# A nanobody against a deazaflavin-dependent oxidoreductase

The target is a nitroreductase family deazaflavin-dependent oxidoreductase from the Terrabacteria group.

Target sequence: MFERLADRDFAYLTTTGRRTGKEHRIEIWFAVRDGRVYMLSGGGDRADWVRNLRKTPRVRLRIGTQTASAKARVLRAGTKEDELARQLLDGKYQGWHQGRRLSGWARNALPVAIELG

Starting nanobody, numbered sequentially along its chain: DVQLVESGGGLVQPGGSLRLSCAASGFTSSIRIEGWFRQAPGKEREFIGSIFIRSGRIFYAVSEKGRFTISRDNSKNTLYLQMNSLRPEDTAVYYCAARVYLSGKIIWYWGQGTLVTVSS

Computed backbone of the complex, before any changes:
Amino acid sequence: MFERLADRDFAYLTTTGRRTGKEHRIEIWFAVRDGRVYMLSGGGDRADWVRNLRKTPRVRLRIGTQTASAKARVLRAGTKEDELARQLLDGKYQGWHQGRRLSGWARNALPVAIELG
Amino acid sequence: DVQLVESGGGLVQPGGSLRLSCAASGFTSSIRIEGWFRQAPGKEREFIGSIFIRSGRIFYAVSEKGRFTISRDNSKNTLYLQMNSLRPEDTAVYYCAARVYLSGKIIWYWGQGTLVTVSS
């Protein structure tokens, strides 16, 4: 579904406010791989959108004109998927390619995976 | 052919200012990012900030303290970096770069760089 939209600059992620229950929408960088969407939180665990999705993993994702319900999960440090997410985002937005060290942004951020369904 | 050509580097005293320019040519798509990076001696290349050409949105690295401003003159296809309150640790080669999607692939283009030296 979102593979054809991988060249878009922004996704719009709607999370549920952890205290209010109200929707929170953000505009954010993203990358797509194998039916999954990845994002990096520069604010890490302190970002409201991350705190919200930790409590309520059901999120809504829009890329271009396509909107879908999805489940979010924070990736565990040191896993293959954690490293893939950093590489995808750094490559898409900051010029990383294989053989180079990731940018400080990509190394210090917290990756999140978004799965449709 | 795609080209990115930086200019404006030089020697400046601490507290001074410089404006770097990056003339872009040969791009056929407005769905691209243009940005500034720098590499100090013995250090890794560092992202400074970028502009999304289609939207005009500008993004700065978290580590920036508001001393640097990115702007673009679309009529001249020229990207600028205004650097104020310069410090010796800002000494680096400054690179202009662009990212495009072409035929389903991400491609990065890099300028050759312009040297900025901040020395008392």

All structures and effects on binding are computed predictions, plausible at best, and none has been measured.

## Step 1: Arg57Tyr

Arg57Tyr, in the binder's CDR2 loop, decreases predicted affinity. The arginine forms a salt bridge with Glu27 on a target strand, whereas the tyrosine variant has no reliable binding mode. A neutral ring cannot replace the charge pair, which probably accounts for the loss.

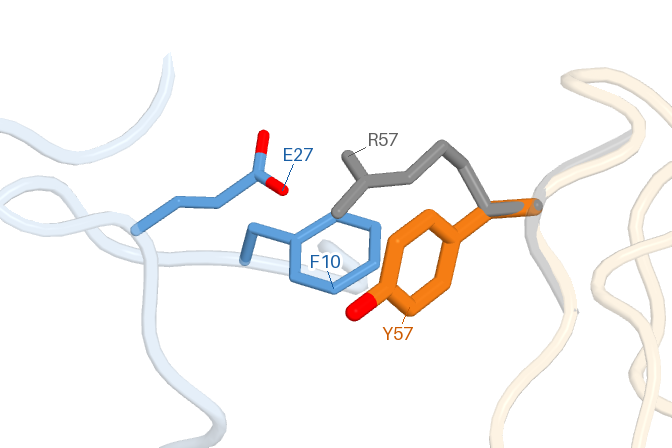
Arg57Tyr laid onto the earlier pose near target Phe10 and Glu27, with the old side chain gray, the new one orange and target residues blue. In every panel, a dashed line is a polar contact in that particular model; only those that persist from model to model count as bonds in the text.

## Step 2: Ile106Thr

The CDR3 change Ile106Thr is predicted to diminish binding. Isoleucine rests against Lys92 in a target helix; with threonine, the complex becomes uncertain. Lysine has a long hydrocarbon stem beneath its charge, which a smaller, more polar neighbor may cover less well.

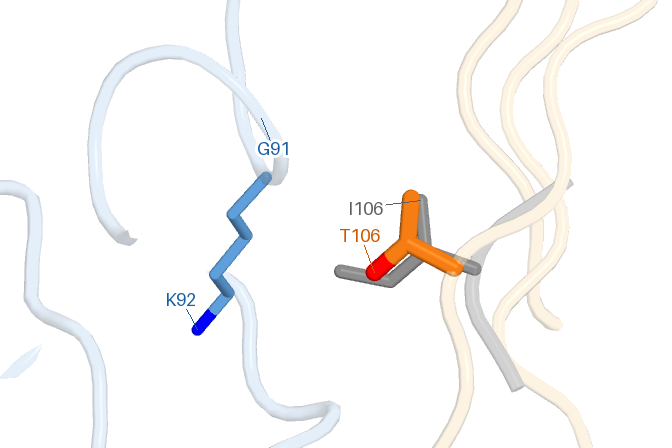
Ile106Thr beside target Gly91 and Lys92.

## Step 3: Tyr101Gln

With Tyr101Gln in CDR3, predicted affinity falls. Tyrosine lies against target loop residues Ala6 and Asp7 and hydrogen bonds to the Ala6 backbone. The variant cannot be placed with confidence. Glutamine can also form hydrogen bonds, so the ring's reach or flat surface may be what is missing.

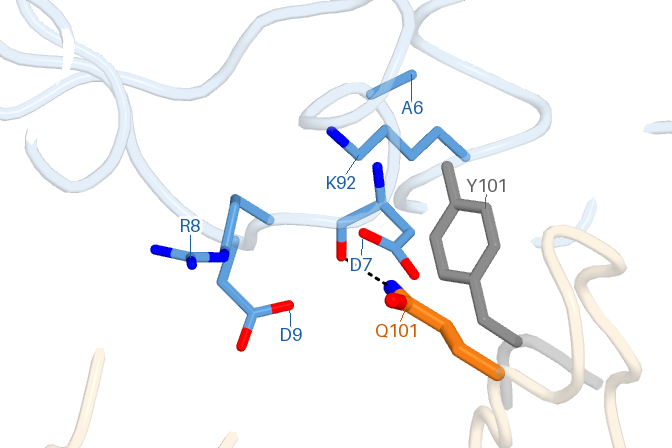
Tyr101Gln with target Ala6, Asp7, Arg8, Asp9 and Lys92.

## Step 4: Trp108Phe

Trp108Phe, also in CDR3, lowers predicted affinity. Tryptophan spreads across target Tyr93, Gln94 and Gly95, where a helix gives way to a loop, and hydrogen bonds to the backbone of target Gly91. No dependable complex emerges with phenylalanine, perhaps because it is smaller and lacks the indole NH donor.

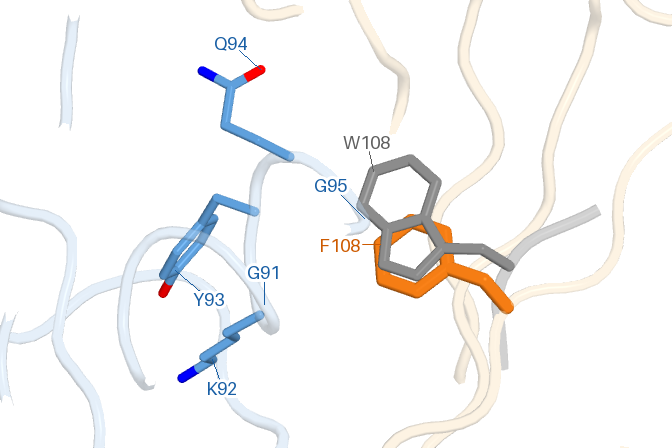
Trp108Phe against the target stretch from Gly91 to Gly95.

## Step 5: Arg99Glu

Reversing a CDR3 charge through Arg99Glu is expected to weaken binding. Arginine makes a salt bridge with target Asp9, leans on target Lys92 and hydrogen bonds to that lysine's backbone. The variant's placement is uncertain. Glutamate would presumably repel Asp9, and it cannot donate the hydrogen bond.

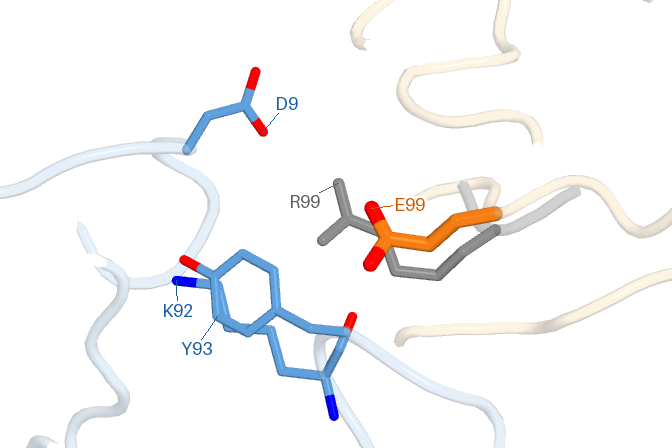
Arg99Glu laid onto the earlier pose near target Asp9, Lys92 and Tyr93.

## Step 6: Phe52Lys

Predicted affinity decreases with Phe52Lys in CDR2. Phenylalanine touches target Asp9, Phe10 and Tyr93, while lysine leaves the binder without a convincing fit. Lysine could in principle pair with Asp9, but the cost of burying a charge in this partly aromatic patch may outweigh that benefit.

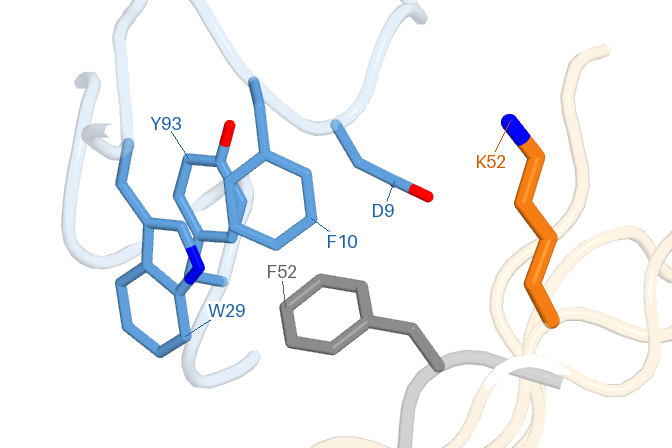
Phe52Lys among target Asp9, Phe10, Trp29 and Tyr93.

## Step 7: Tyr101Asn

Tyr101Asn is predicted to diminish binding, so the starting sequence remains the best design so far. The tyrosine's contacts with target Ala6 and Asp7 give way to a poorly defined complex. Asparagine is shorter even than glutamine and probably cannot span the distance to the Ala6 backbone.

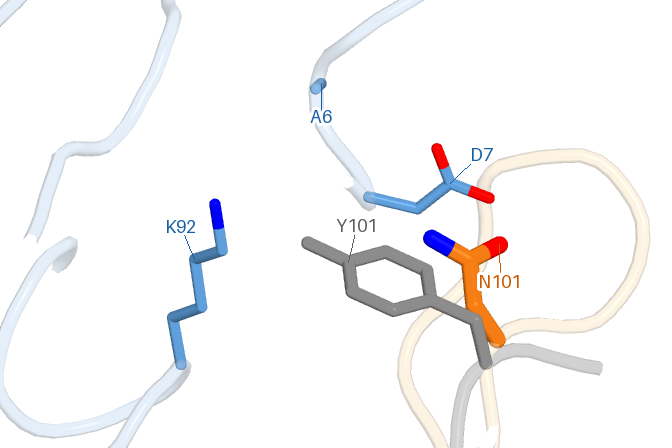
Tyr101Asn near target Ala6, Asp7 and Lys92.

## Step 8: Phe52Ile

Phe52Ile increases predicted affinity and is carried forward. Isoleucine keeps the contact with target Asp9 but gives up those with Phe10 and Tyr93. Elsewhere, binder framework residue Glu44 gains a hydrogen bond to the backbone of target Gly104.

Taken with the lysine result, this suggests that position 52 suits a compact nonpolar side chain. Removing the ring may let the binder settle differently, though the local contacts alone do not explain the gain.

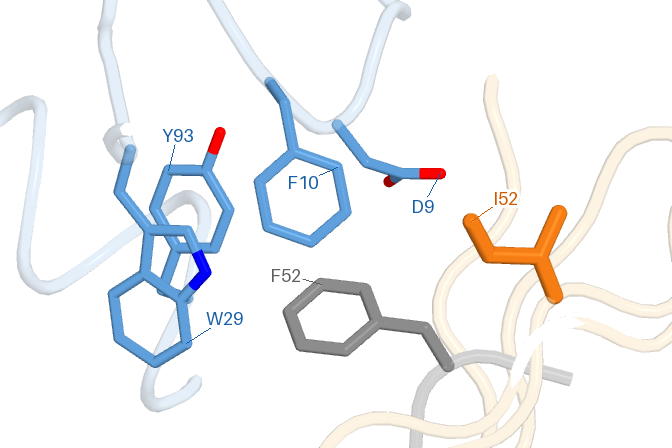
Phe52Ile with target Asp9, Phe10, Trp29 and Tyr93.

## Step 9: Arg57Leu

Arg57Leu sharply decreases predicted affinity relative to the best design so far. Leucine cannot keep the salt bridge to target Glu27, and no trustworthy arrangement of the two proteins remains. As with tyrosine, hydrophobic surface seems a poor substitute for arginine's charged tip.

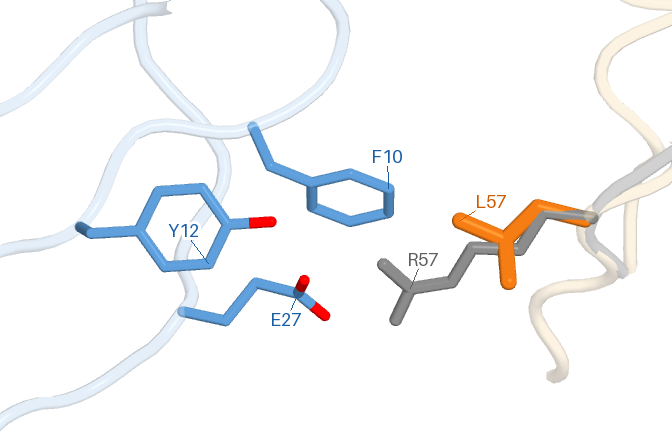
Arg57Leu laid onto the earlier pose near target Phe10, Tyr12 and Glu27.

## Step 10: Phe59Ile

The CDR2 change Phe59Ile is predicted to boost binding and joins Phe52Ile in the best design so far. Phenylalanine touches target Phe10 and Trp29, whereas isoleucine touches only Phe10. Binder Arg45 also loses a hydrogen bond to the backbone of target Gln94, and binder Arg99 and Trp108 no longer press against target Lys92.

These losses do not explain the improvement. A smaller hydrophobic side chain may simply sit more comfortably beside the target's rings.

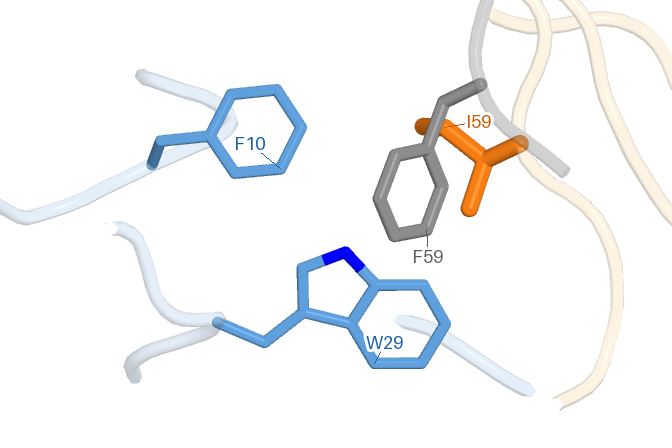
Phe59Ile beside target Phe10 and Trp29.

## Step 11: Ile106Leu

With Ile106Leu, predicted affinity drops steeply. Both isomers lie against target Lys92, so the contacts offer no clear reason. Threonine retains isoleucine's branching near the backbone and leucine retains its size and hydrophobicity, yet neither suffices, which suggests that this site needs these properties together.

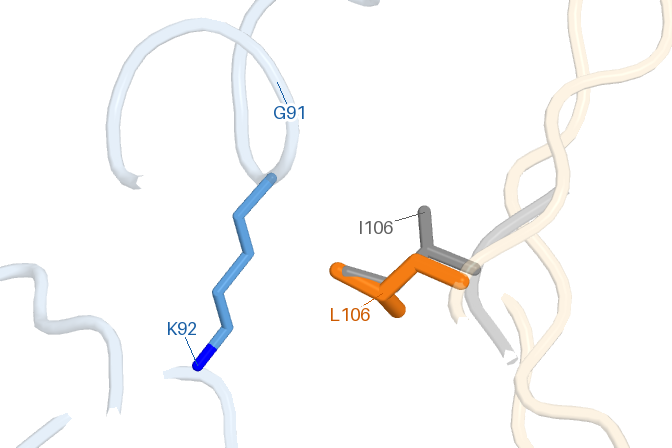
Ile106Leu next to target Gly91 and Lys92.

## Step 12: Trp108Ser

Trp108Ser is predicted to diminish binding greatly. Tryptophan covers target Tyr93 through Gly95 and bonds to the Gly91 backbone; the serine variant has no well-defined position on the target. Its hydroxyl can donate a hydrogen bond but probably falls short, and it offers little of the indole's surface.

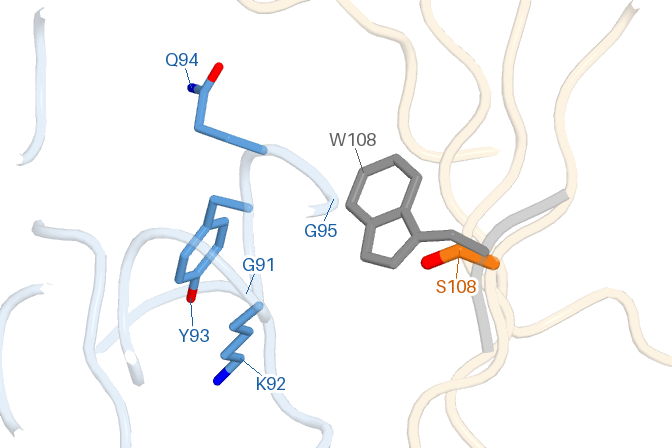
Trp108Ser laid onto the earlier pose along target Gly91 to Gly95.

## Step 13: Ile31Asn

Predicted affinity rises with Ile31Asn in CDR1, and the change is kept. Isoleucine only grazes target Asp7, while asparagine forms a hydrogen bond with it. An amide is a natural partner for an acidic loop residue, and turning a marginal contact into a polar bond is the likely source of the gain.

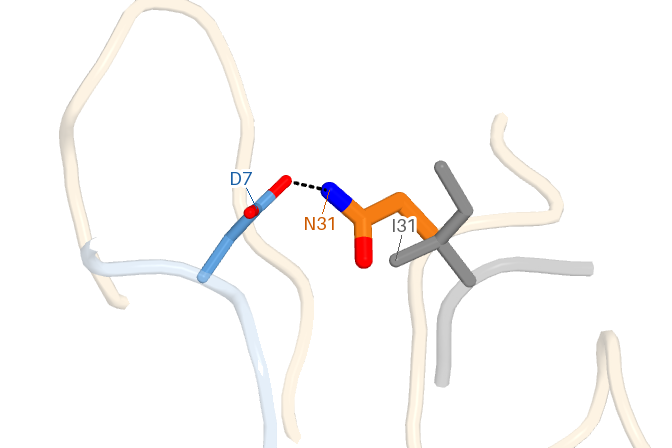
Ile31Asn beside target Asp7.

## Step 14: Arg99Gln

Arg99Gln causes a large decrease in predicted affinity. Arginine links target Asp9, through a salt bridge, with the backbone of target Lys92, through a hydrogen bond. With glutamine, the modelled complex is unreliable. Since a neutral replacement suffers as well as an acidic one, the site appears to need arginine's positive charge, its reach, or both.

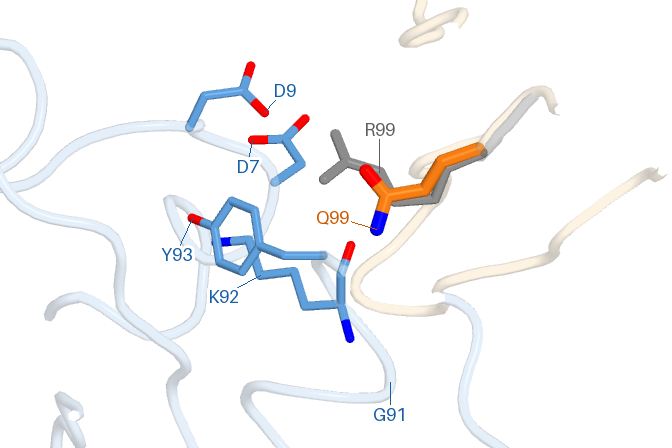
Arg99Gln laid onto the earlier pose near target Asp7, Asp9 and Gly91 to Tyr93.

## Step 15: Asn31Tyr

Asn31Tyr is expected to reduce binding, so asparagine stays. The hydrogen bond to target Asp7 disappears, and tyrosine finds no consistent partner on the target. Together with the original isoleucine, this points to a preference for a small polar group over a bulkier, more hydrophobic one.

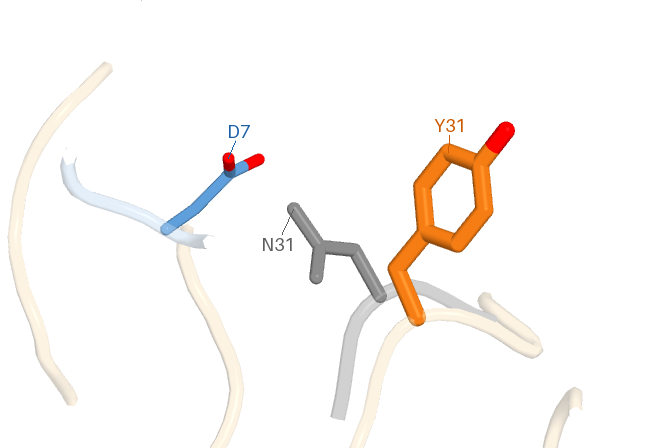
Asn31Tyr near target Asp7.

## Step 16: Arg57His

Predicted affinity falls sharply with Arg57His. In the best design so far, arginine lies against target Phe10 as well as pairing with Glu27. The histidine variant cannot be positioned reliably. Shorter and mostly uncharged at neutral pH, histidine probably shares the inability of tyrosine and leucine to sustain the salt bridge.

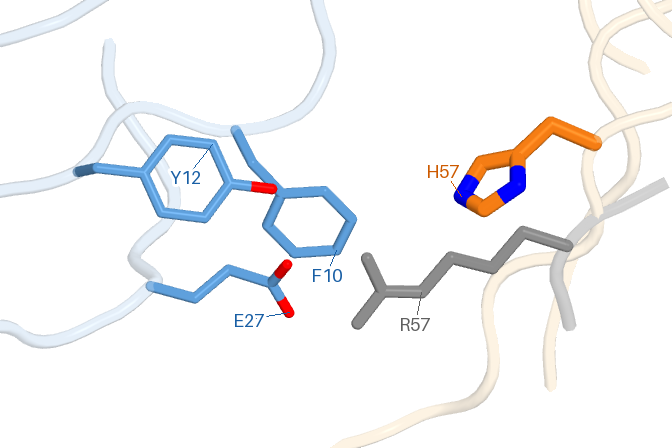
Arg57His with target Phe10, Tyr12 and Glu27.

## Step 17: Tyr101Ser

Tyr101Ser is predicted to weaken binding severely. Tyrosine here touches target Ala6, Asp7 and Lys92 and bonds to the Ala6 backbone, while serine keeps only the Asp7 contact. Binder Asn31 also loses its hydrogen bond to Asp7, which suggests that the ring helps hold this target loop in place against CDR1.

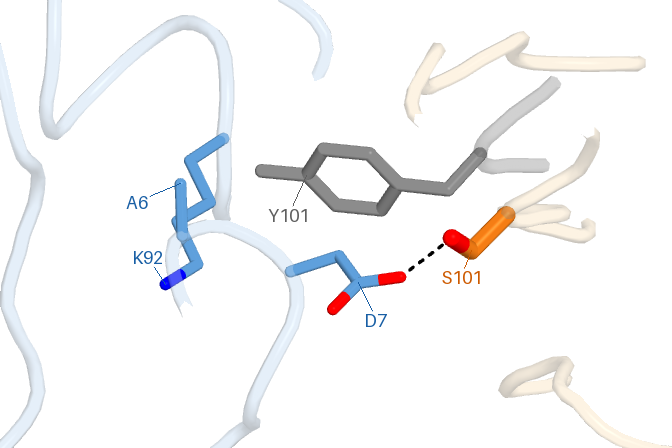
Tyr101Ser among target Ala6, Asp7 and Lys92.

## The resulting design: Ile31Asn/Phe52Ile/Phe59Ile

The best design overall carries Ile31Asn/Phe52Ile/Phe59Ile. Its predicted affinity is far higher than that of the starting nanobody, although confidence in the modelled interface is only moderate.

Final sequence: DVQLVESGGGLVQPGGSLRLSCAASGFTSSNRIEGWFRQAPGKEREFIGSIIIRSGRIIYAVSEKGRFTISRDNSKNTLYLQMNSLRPEDTAVYYCAARVYLSGKIIWYWGQGTLVTVSS

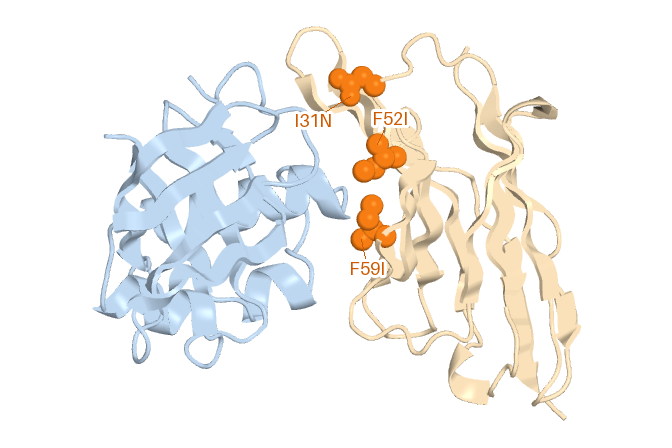
The whole final complex, with the target pale blue, the binder pale orange and the side chains of Ile31Asn/Phe52Ile/Phe59Ile as orange spheres.

## What this target wants from a binder

The predictions favor long, positively charged side chains at binder positions 57 and 99, where arginines meet target Glu27 and Asp9 respectively. They also favor large aromatics that can hydrogen bond to the target backbone: Tyr101 at target Ala6 and Trp108 at target Gly91. Against target Lys92, position 106 does best with isoleucine.

Compact hydrophobic side chains are preferred at binder positions 52 and 59, beside target Asp9 and Phe10, and a small hydrogen bond donor at position 31, facing target Asp7. In the binder framework, Phe37 and Phe47 contact target Gln94, and Glu44 pairs with target Arg101 and Arg107, though no step tests their importance.

The predictions argue against neutralizing either arginine, reversing the charge at 99, shrinking the aromatics at 101 and 108, or placing lysine at 52 or tyrosine at 31. At 106, even the seemingly conservative move to leucine is strongly disfavored.